Nanobody substitutions against a DUF3572 protein

The target is a DUF3572 domain-containing protein from Hyphomicrobiales: MQSDRAESIGISALLFLAGDPQRLGRFLTLTGVGPQELRAEARSPHMLAAVLEHLLHDESLLLVFCASDGLPPEDIAPAQRLLAEMAGEIGDPEISA

The starting nanobody, numbered sequentially like the target, is: QVQLVESGGGLVQAGGSLRLSCAASGFTEDILFTYWYRQAPGKEREWVAAILVGSGGTRYADSVKGRFTISRDNAKNTVYLQMNSLKPEDTAVYYCNVLSAVSSDALGSYWGQGTQVTVSA

Here is the predicted structure of the unmutated complex.
């Protein structure tokens, strides 16, 4: 999975959630992200990884997103993993605890 | 007073181009997202394009990818939809939708009145 594709998937997922105020609101509530923080960090690997993680925990919503965007559902977990790695949350070889 | 004013619709031949505008005024809170939707007669409203304000991320429906481009002029608080290679299937009323931060933990959703686009064969 290339980083450009993972970023593209993450941005599409965020815009998908934001198209439905109830879905976006639930994401913000569950993650603790505020609207101003979302605006400031919407393209950050950390934020995009959080969006994809949210979808991965709601299979019915995940399938709706993938169908609406023409994406294979099996691509979402690899994209989330790469974005989290880019954010330094997992698999970073230079992580000191 | 919050206002969204769509403009730029009209009648155009297939293969032609139009640029729609959505001018936002009276917003005191941050605008986060702007969407374009369309509704053809007898059909459900469908999403067309979206833009994330600030960093400029975009998303498009498959039916318009490569033909439509969404963009934003931050100084004018205006979002555009450039529609190229128009097809009769693109005939619809086009609506803009703005999602803004109303407070630190609340969002507001606002709609324009729509602008008619008609594409003749």
């Amino acid at each position: 999975m290339q980083s450009d594709r993972a970023e593209s998937i993450g941005i599409s997922a965020l815009l998908f959630l934001a198209g439905d105020p109830q879905r976006l609101g639930r994401f913000l509530t569950l993650t603790g992200v505020g609207p101003q923080e979302l605006r400031a960090e919407a393209r950050s690997p950390h934020m995009l990884a959080a969006v994809l993680e949210h979808l991965l925990h709601d299979e019915s919503l995940l399938l709706v997103f993938c169908a609406s965007d023409g994406l294979p559902p099996e691509d979402i977990a690899p994209a989330q993993r790469l974005l989290a790695e880019m954010a330094g949350e997992i698999g970073d070889p230079e992580i000191s605890a | 007073q919050v206002q969204l004013v769509e403009s730029g619709g009209g009648l155009v031949q297939a293969g032609g181009s139009l640029r729609l505008s959505c001018a936002a005024s009276g917003f005191t809170e941050d605008i986060l997202f702007t969407y374009w939707y369309r509704q053809a007669p007898g059909k459900e409203r469908e999403w067309v394009a979206a833009i994330l304000v600030g960093s400029g991320g975009t998303r498009y429906a498959d039916s318009v990818k490569g033909r439509f481009t969404i963009s934003r002029d931050n100084a004018k608080n205006t979002v555009y939809l450039q529609m190229n290679s128009l097809k009769p299937e693109d005939t619809a009323v086009y609506y803009c939708n703005v999602l803004s931060a109303v407070s630190s933990d609340a969002l507001g959703s606002y709609w324009g009145q729509g602008t008619q686009v008609t594409v003749s064969a």

The structures and binding outcomes here are all computed predictions, with no affinity measurement behind them.

1. The binder's V53, in CDR2, only grazes the target's R39. Would the V53→D variant bind better or worse than the starting design, our first baseline? Neither; the prediction is about the same. Aspartate could in principle pair with arginine, but D53 stays at the margin of R39 and forms no salt bridge. An opposite charge nearby seems to be of little use unless it is placed to engage. The baseline keeps V53.

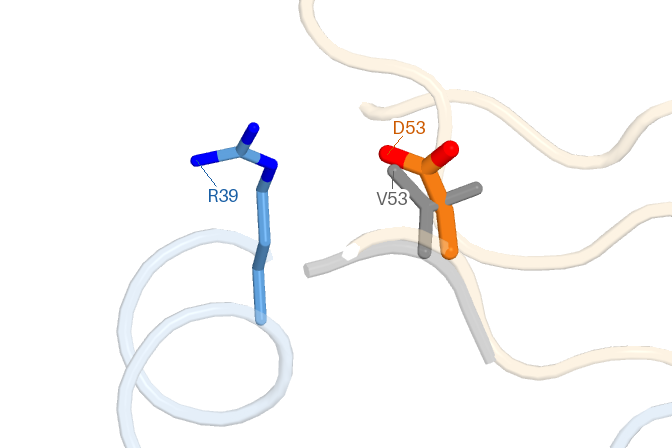
V53→D beside the target's R39, with the old side chain in gray, the new one in orange and the target in blue. The close-ups each come from a single predicted structure, whose polar contacts are dashed; the text goes by what most predictions agree on, which may be fewer bonds.

2. In CDR2, I51 and T58 each brush the target's L15. Can you tell whether predicted binding gets worse or better with I51→Y and T58→G? Most likely neither. Y51 still only skims L15, and G58 has no steady contact. Elsewhere, the binder's E29 gains a salt bridge with the target's R39, while the backbone of its S55 loses a hydrogen bond to the target's R43. These shifts may cancel, and the baseline stays as it is.

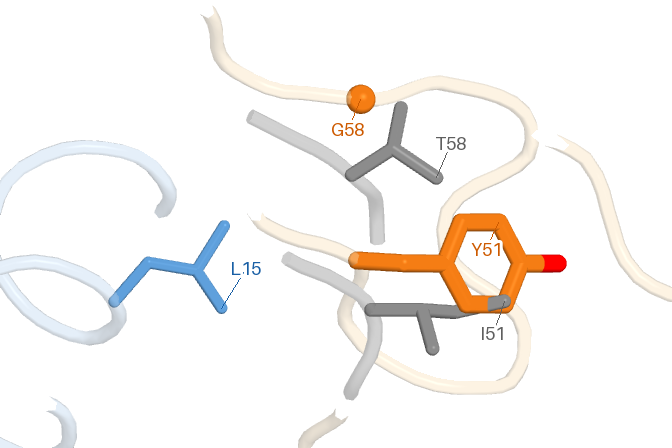
I51→Y and T58→G near the target's L15.

3. L32, in CDR1, packs against the target's P35 and R39, while L99, in CDR3, lightly touches the target's A18 and L24. Do L32→I and L99→I together do anything to binding? Yes, they are predicted to strengthen it. I32 rests on R39, and I99 makes no steady contact, so the contacts do not explain the gain. Isoleucine branches closer to the backbone than leucine and may help set the loops' shape, but neither substitution can be credited alone. Both enter the baseline.

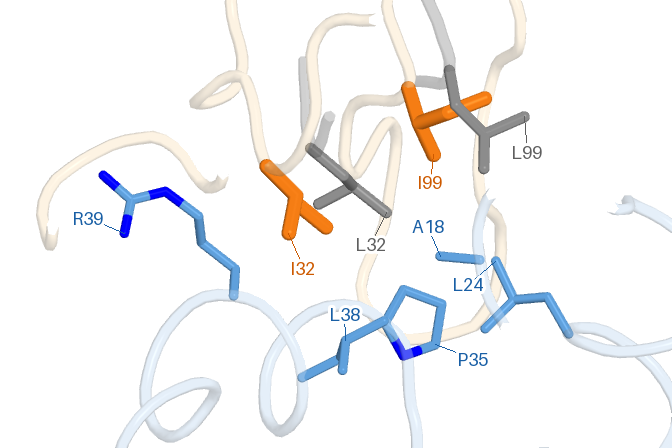
L32→I and L99→I with the target's A18, L24, P35, L38 and R39.

4. S55, in CDR2, lies against R43 in a loop of the target. Which should bind more strongly, the S55→Q variant or the baseline? The variant appears stronger in the prediction. Q55 still packs on R43, hydrogen-bonds to it through its own backbone, and also reaches the backbone of the target's R39. Glutamine's longer side chain probably carries a hydrogen-bonding group to the end of the target's helix, beyond the reach of serine. Q55 is carried forward.

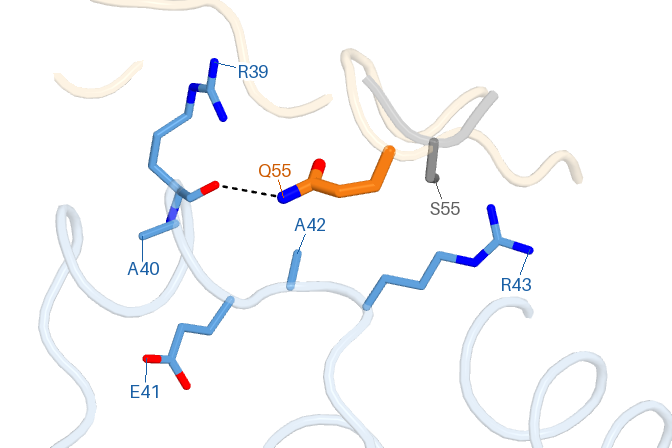
S55→Q alongside the target's R39 through R43.

5. In the current baseline, the binder's I32 sits against the target's L38 and R39. Would I32→F bind better or worse? Worse, according to the prediction. F32 keeps those contacts and adds the target's P35, so touching more of the target is no guarantee of improvement. A rigid aromatic ring may fit against this helix less comfortably than a compact branched chain. I32 stays.

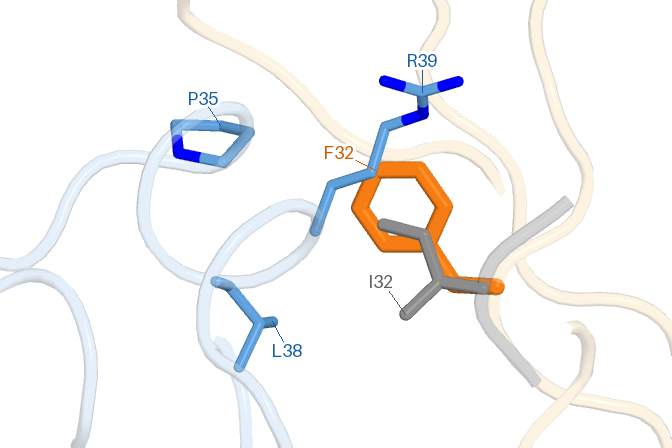
I32→F with the target's P35, L38 and R39.

6. I32 packs on the target's L38 and R39, and S103, in CDR3, grazes the target's P35 and Q36. Does predicted binding get worse or better with I32→Y and S103→I? Much worse, most likely. Y32 lies on P35 and R39, I103 finds no steady partner, and the binder's L107 loses its packing on P35. As with phenylalanine, a ring at position 32 may crowd this patch, though I103 could share the blame. Neither is kept.

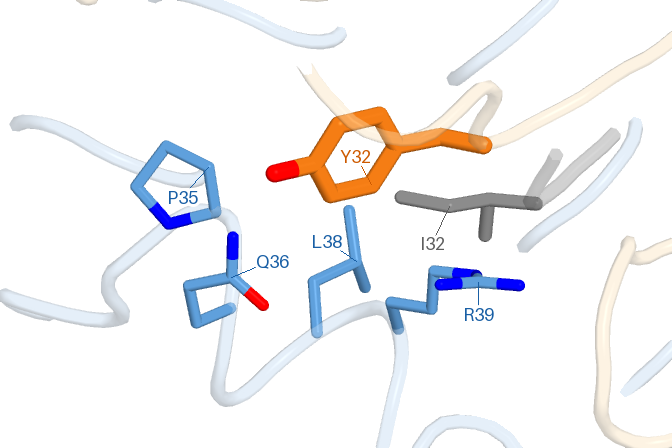
I32→Y with the target's P35, Q36, L38 and R39.

7. The binder's Y35, in CDR1, hydrogen-bonds to the backbone of the target's L15 and G19 and packs on A18 and G19. Its L107, in CDR3, covers the target's L24, L28 and P35. Do Y35→V and L107→I do anything to binding? Yes, they are predicted to weaken it. V35 packs only on A18, and I107 no longer reaches L28. The binder's D30 also loses a salt bridge to the target's R39, and new contacts from the binder's I31, F33 and Y37 evidently do not compensate. Poorer coverage of the hydrophobic surface is a plausible cause, but the substitutions cannot be separated. The baseline stands.

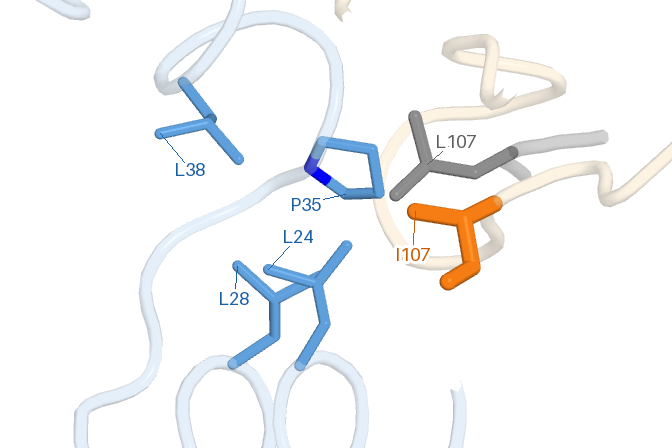
L107→I with the target's L24, L28, P35 and L38.

8. In CDR1, I31 barely meets the target's R39, whereas F33 nestles among the target's L14, L15, A18 and L38. How does the variant with I31→D and F33→I rank against the baseline? The baseline is predicted to bind far more strongly. D31 makes a backbone hydrogen bond to R39, but I33 holds only L15 and A18. The binder's L52 gains packing on L14 and L15, while its Q55 loses the bond to R39's backbone and the packing on the target's R43. Isoleucine is probably too small to bridge the two helices as the ring does. Both substitutions are dropped.

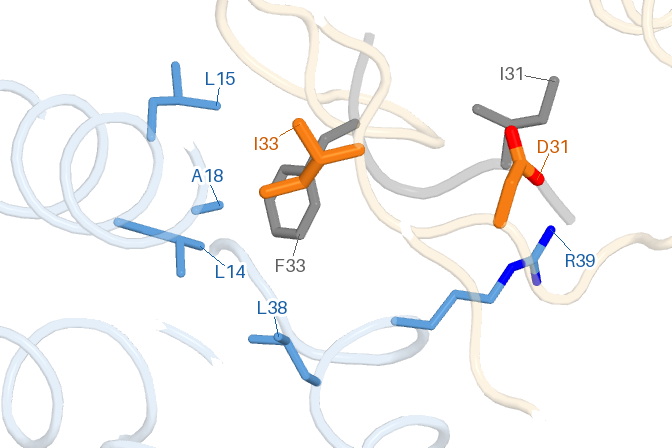
I31→D and F33→I with the target's L14, L15, A18, L38 and R39.

9. In CDR2, L52 packs on the target's A42, and Q55 engages the target's R43 and the backbone of R39. Would L52→I with Q55→S bind better or worse? Neither; the computed result is about the same. I52 packs on the target's I11 and L15 instead, while S55 retains R43 but loses R39. Since glutamine outperformed serine in trial 4, better hydrophobic packing by I52 may be offsetting a loss at position 55. The baseline is unchanged.

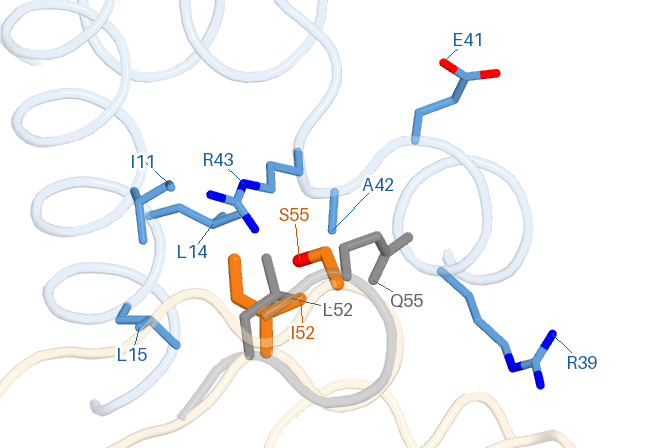
L52→I and Q55→S with the target's I11, L14, L15, R39, A42 and R43.

10. The binder's I31 skims the target's R39, and its F33 contacts the target's L14, L15, A18 and L38. Can you tell which way predicted binding moves with I31→F and F33→L? Sharply for the worse, most likely. The variant cannot be placed on the target with confidence, so there are no new contacts to interpret. The result echoes trial 8, hinting that an aliphatic chain cannot stand in for F33, although position 31 changes in both trials. Neither substitution is retained.

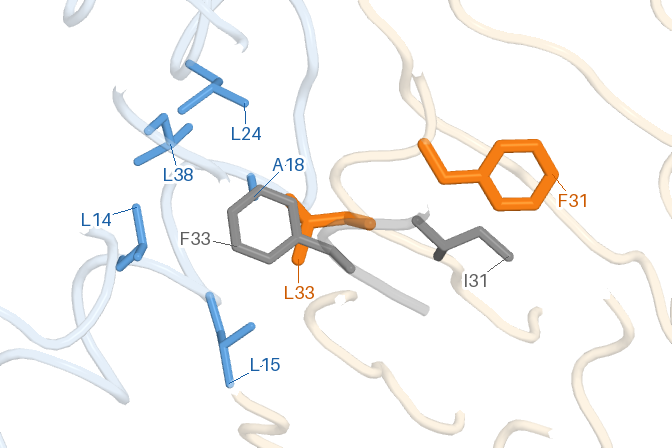
I31→F and F33→L with the target's L14, L15, A18, L24 and L38.

11. The binder's L52 rests on the target's A42, and S104, in CDR3, lightly touches the target's P35 and Q36. Do L52→I and S104→D do anything to binding? Yes, they strengthen it in the prediction. I52 packs on the target's L15, while D104 merely brushes G34, P35 and Q36. Together with trial 9, this suggests that the hydrophobic face around L15 is a better partner for position 52 than the small A42, though D104 may also contribute. Both join the baseline.

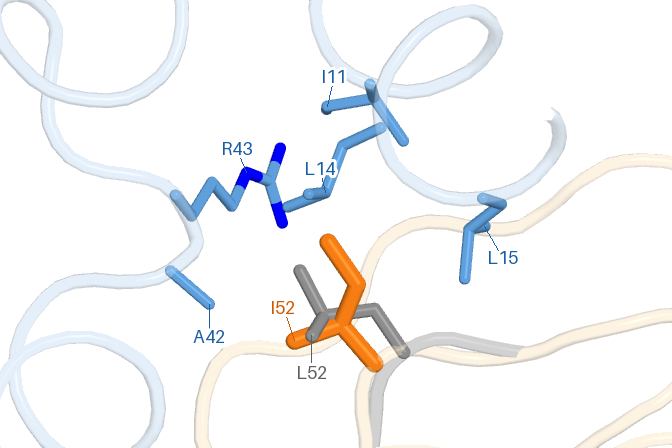
L52→I with the target's I11, L14, L15, A42 and R43.

12. The binder's F33 packs among the target's L14, L15, A18 and L38, and D105, in CDR3, grazes the target's P35. Which should bind more strongly, the baseline or the variant with F33→I and D105→R? The baseline, by a wide predicted margin. No reliable arrangement of the complex emerges for the variant. The charge reversal could matter, but losing the F33 ring is what this trial shares with trials 8 and 10. The baseline stays.

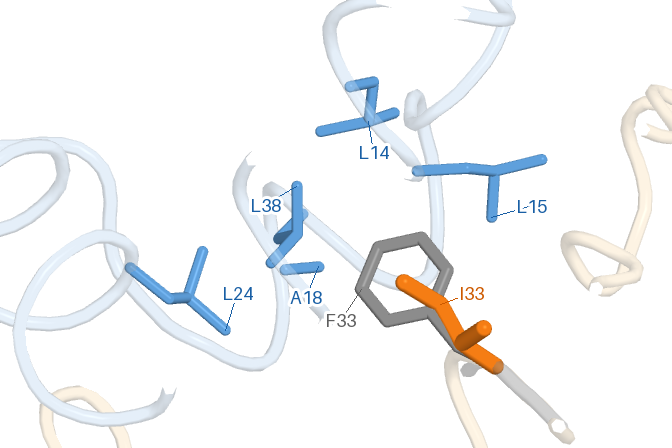
F33→I, with the variant laid onto the baseline's pose, beside the target's L14, L15, A18, L24 and L38.

13. In CDR1, D30 packs on the target's R39 and forms a salt bridge with it. Y35 packs on the target's L15, A18 and G19 and hydrogen-bonds to the backbone of L15 and G19. Would D30→G with Y35→L bind better or worse? Better, the prediction says. G30 and L35 only graze those partners, but the binder's E29 now hydrogen-bonds to the target's Q36, and its F33 extends to the target's L24. A flexible glycine and a smaller side chain at 35 may let CDR1 settle more favorably. The lost polar bonds are apparently dispensable here, which also cautions against blaming trial 7 on their loss. Both substitutions are carried forward.

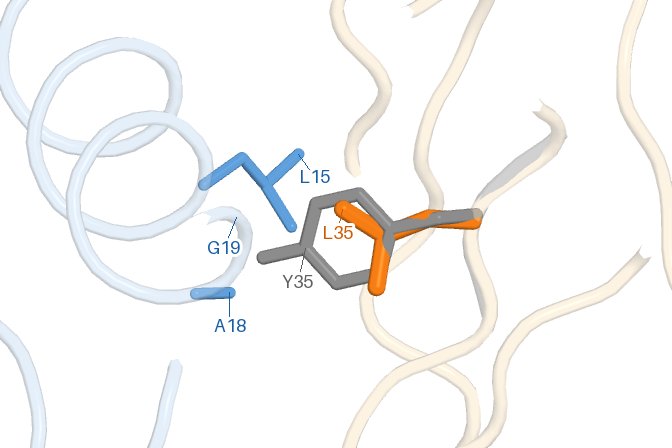
Y35→L with the target's L15, A18 and G19.

14. The binder's F33 now contacts the target's L14, L15, A18, L24 and L38, and its L107 covers L24, L28 and P35. Does predicted binding get worse or better with F33→L and L107→W? Far worse, most likely. L33 packs on A18 alone. W107 keeps leucine's partners and adds the target's G25, while the binder's Q55 loses its bond to the backbone of the target's R39. Extra bulk at 107 seems unable to make up for the missing ring at 33, and may itself be unwelcome. Neither is kept.

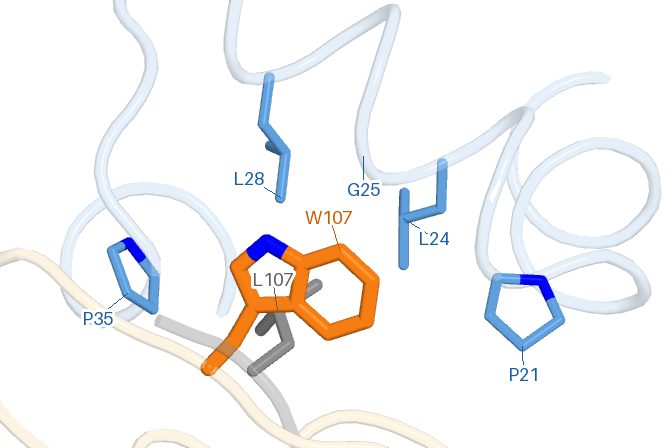
L107→W with the target's P21, L24, G25, L28 and P35.

15. The binder's Q55 hydrogen-bonds to the backbone of the target's R39 and A40 and also engages R43. A106, in CDR3, just touches the target's P35. Do Q55→S and A106→S do anything to binding? Yes, they are expected to weaken it. S55 holds R43 but loses R39 and A40, while S106 remains marginal. In light of trial 4, serine's shorter reach at 55 is the likelier cause. The baseline keeps Q55 and A106.

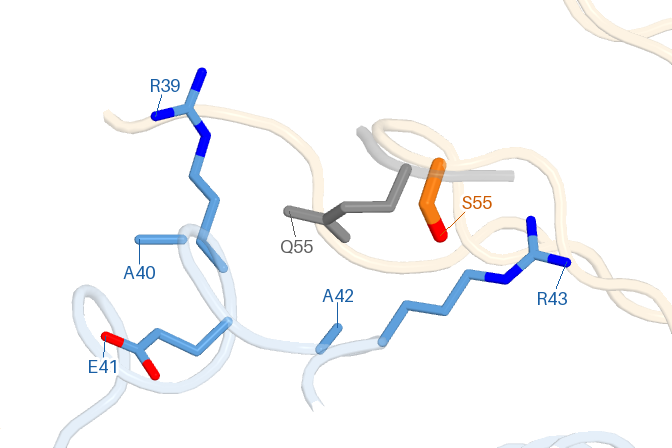
Q55→S alongside the target's R39 through R43.

16. A50, in CDR2, packs on the target's L15, and S109, in CDR3, brushes the target's P21. How does the variant with A50→F and S109→F rank against the baseline? The baseline is predicted to bind more strongly. F50 stays on L15, F109 packs on P21 and L24, and the binder's W47, R59 and I99 gain contacts. However, its F33 loses the target's L15 and L24, and its E29 loses a backbone hydrogen bond to the target's Q36. The new rings may be competing for surface that F33 uses better. Both are dropped.

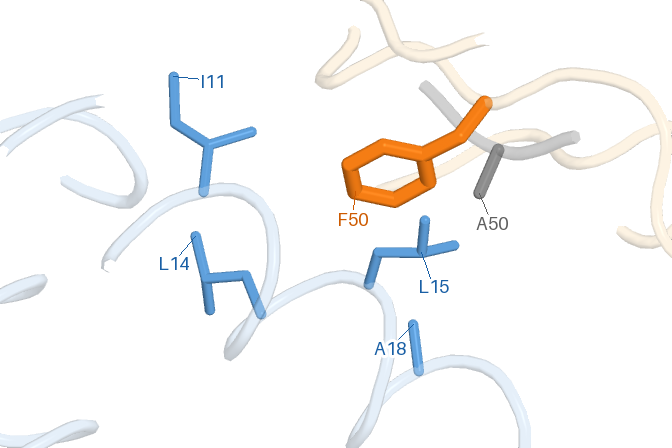
A50→F with the target's I11, L14, L15 and A18.

17. In CDR1, E29 hydrogen-bonds to the target's Q36 through both side chain and backbone, and I32 packs on the target's L38 and R39. Would E29→N with I32→Y bind better or worse? Worse, by the prediction. N29 loses Q36 and only skims R39. Y32 keeps isoleucine's contacts, packs on the target's P35 and hydrogen-bonds to its backbone. An aromatic ring at 32 again accompanies a decline, though the lost bonds to Q36 may also count. The baseline stands.

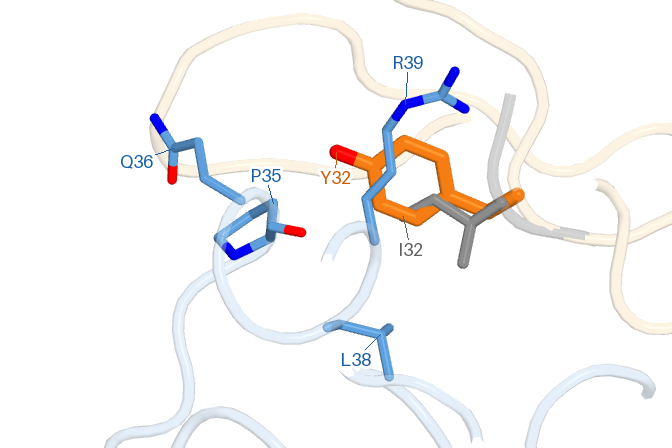
I32→Y with the target's P35, Q36, L38 and R39.

18. G56, in CDR2, barely meets the target's R43. Does predicted binding get worse or better with G56→Y? Worse, most likely. Y56 makes a backbone hydrogen bond to R43, but the neighboring Q55 loses its bond to the backbone of the target's R39. Glycine permits backbone shapes that other residues resist, so it may be what lets this loop position Q55. G56 stays.

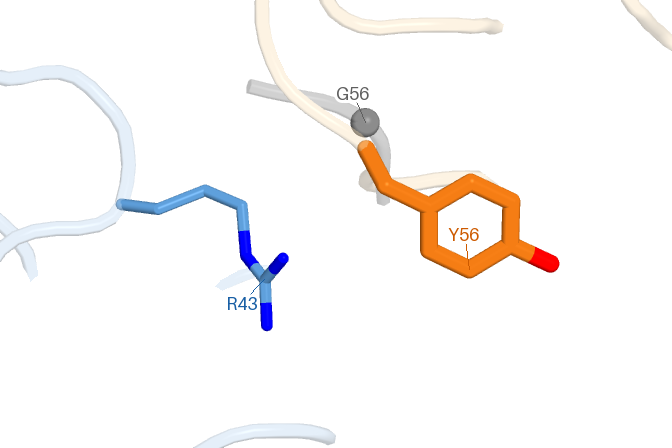
G56→Y beside the target's R43.

The best design is the baseline established in trial 13, carrying D30→G, L32→I, Y35→L, L52→I, S55→Q, L99→I and S104→D. It has a confidently modelled interface and is predicted to bind far better than the start. Its sequence is: QVQLVESGGGLVQAGGSLRLSCAASGFTEGIIFTLWYRQAPGKEREWVAAIIVGQGGTRYADSVKGRFTISRDNAKNTVYLQMNSLKPEDTAVYYCNVISAVSDDALGSYWGQGTQVTVSA

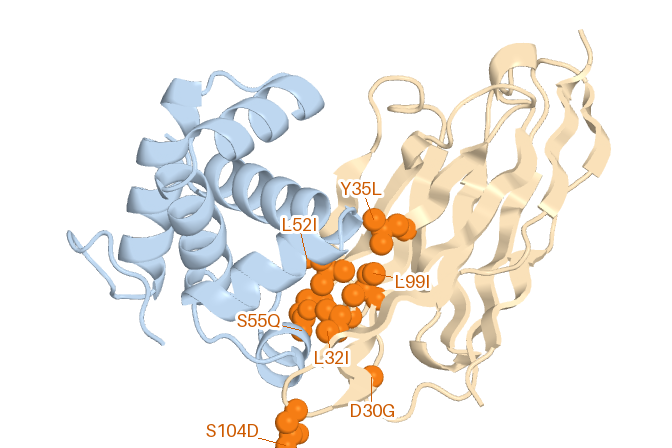
The final complex, with the target in pale blue, the binder in pale orange and the side chains that differ from the start as orange spheres.

What, then, does this target want from a binder? The predictions favor a hydrophobic center built on the binder's F33, whose ring spans the target's L14, L15, A18, L24 and L38. Every variant replacing it with leucine or isoleucine fares far worse, although each carries another substitution too. Around it, they favor modest aliphatic side chains: the binder's I32 against the target's L38 and R39, its A50 and I52 against L15, and its L107 across L24, L28 and P35.

At the rim, the predictions favor polar side chains with enough reach, most clearly the binder's Q55, which bonds to the backbone of the target's R39 and A40 and lies against R43, with glycine beside it at 56. The binder's E29 bonds to the target's Q36, and its framework Y37 to the backbone of G19. Its R59, never substituted, packs on the target's S12, L15 and F16, hydrogen-bonds to S68 and forms a salt bridge with D69.

The predictions argue against aromatic rings at binder positions 32 and 56, and against the pair at 50 and 109. Above all, they discourage adding a contact at the expense of those made by F33 or Q55.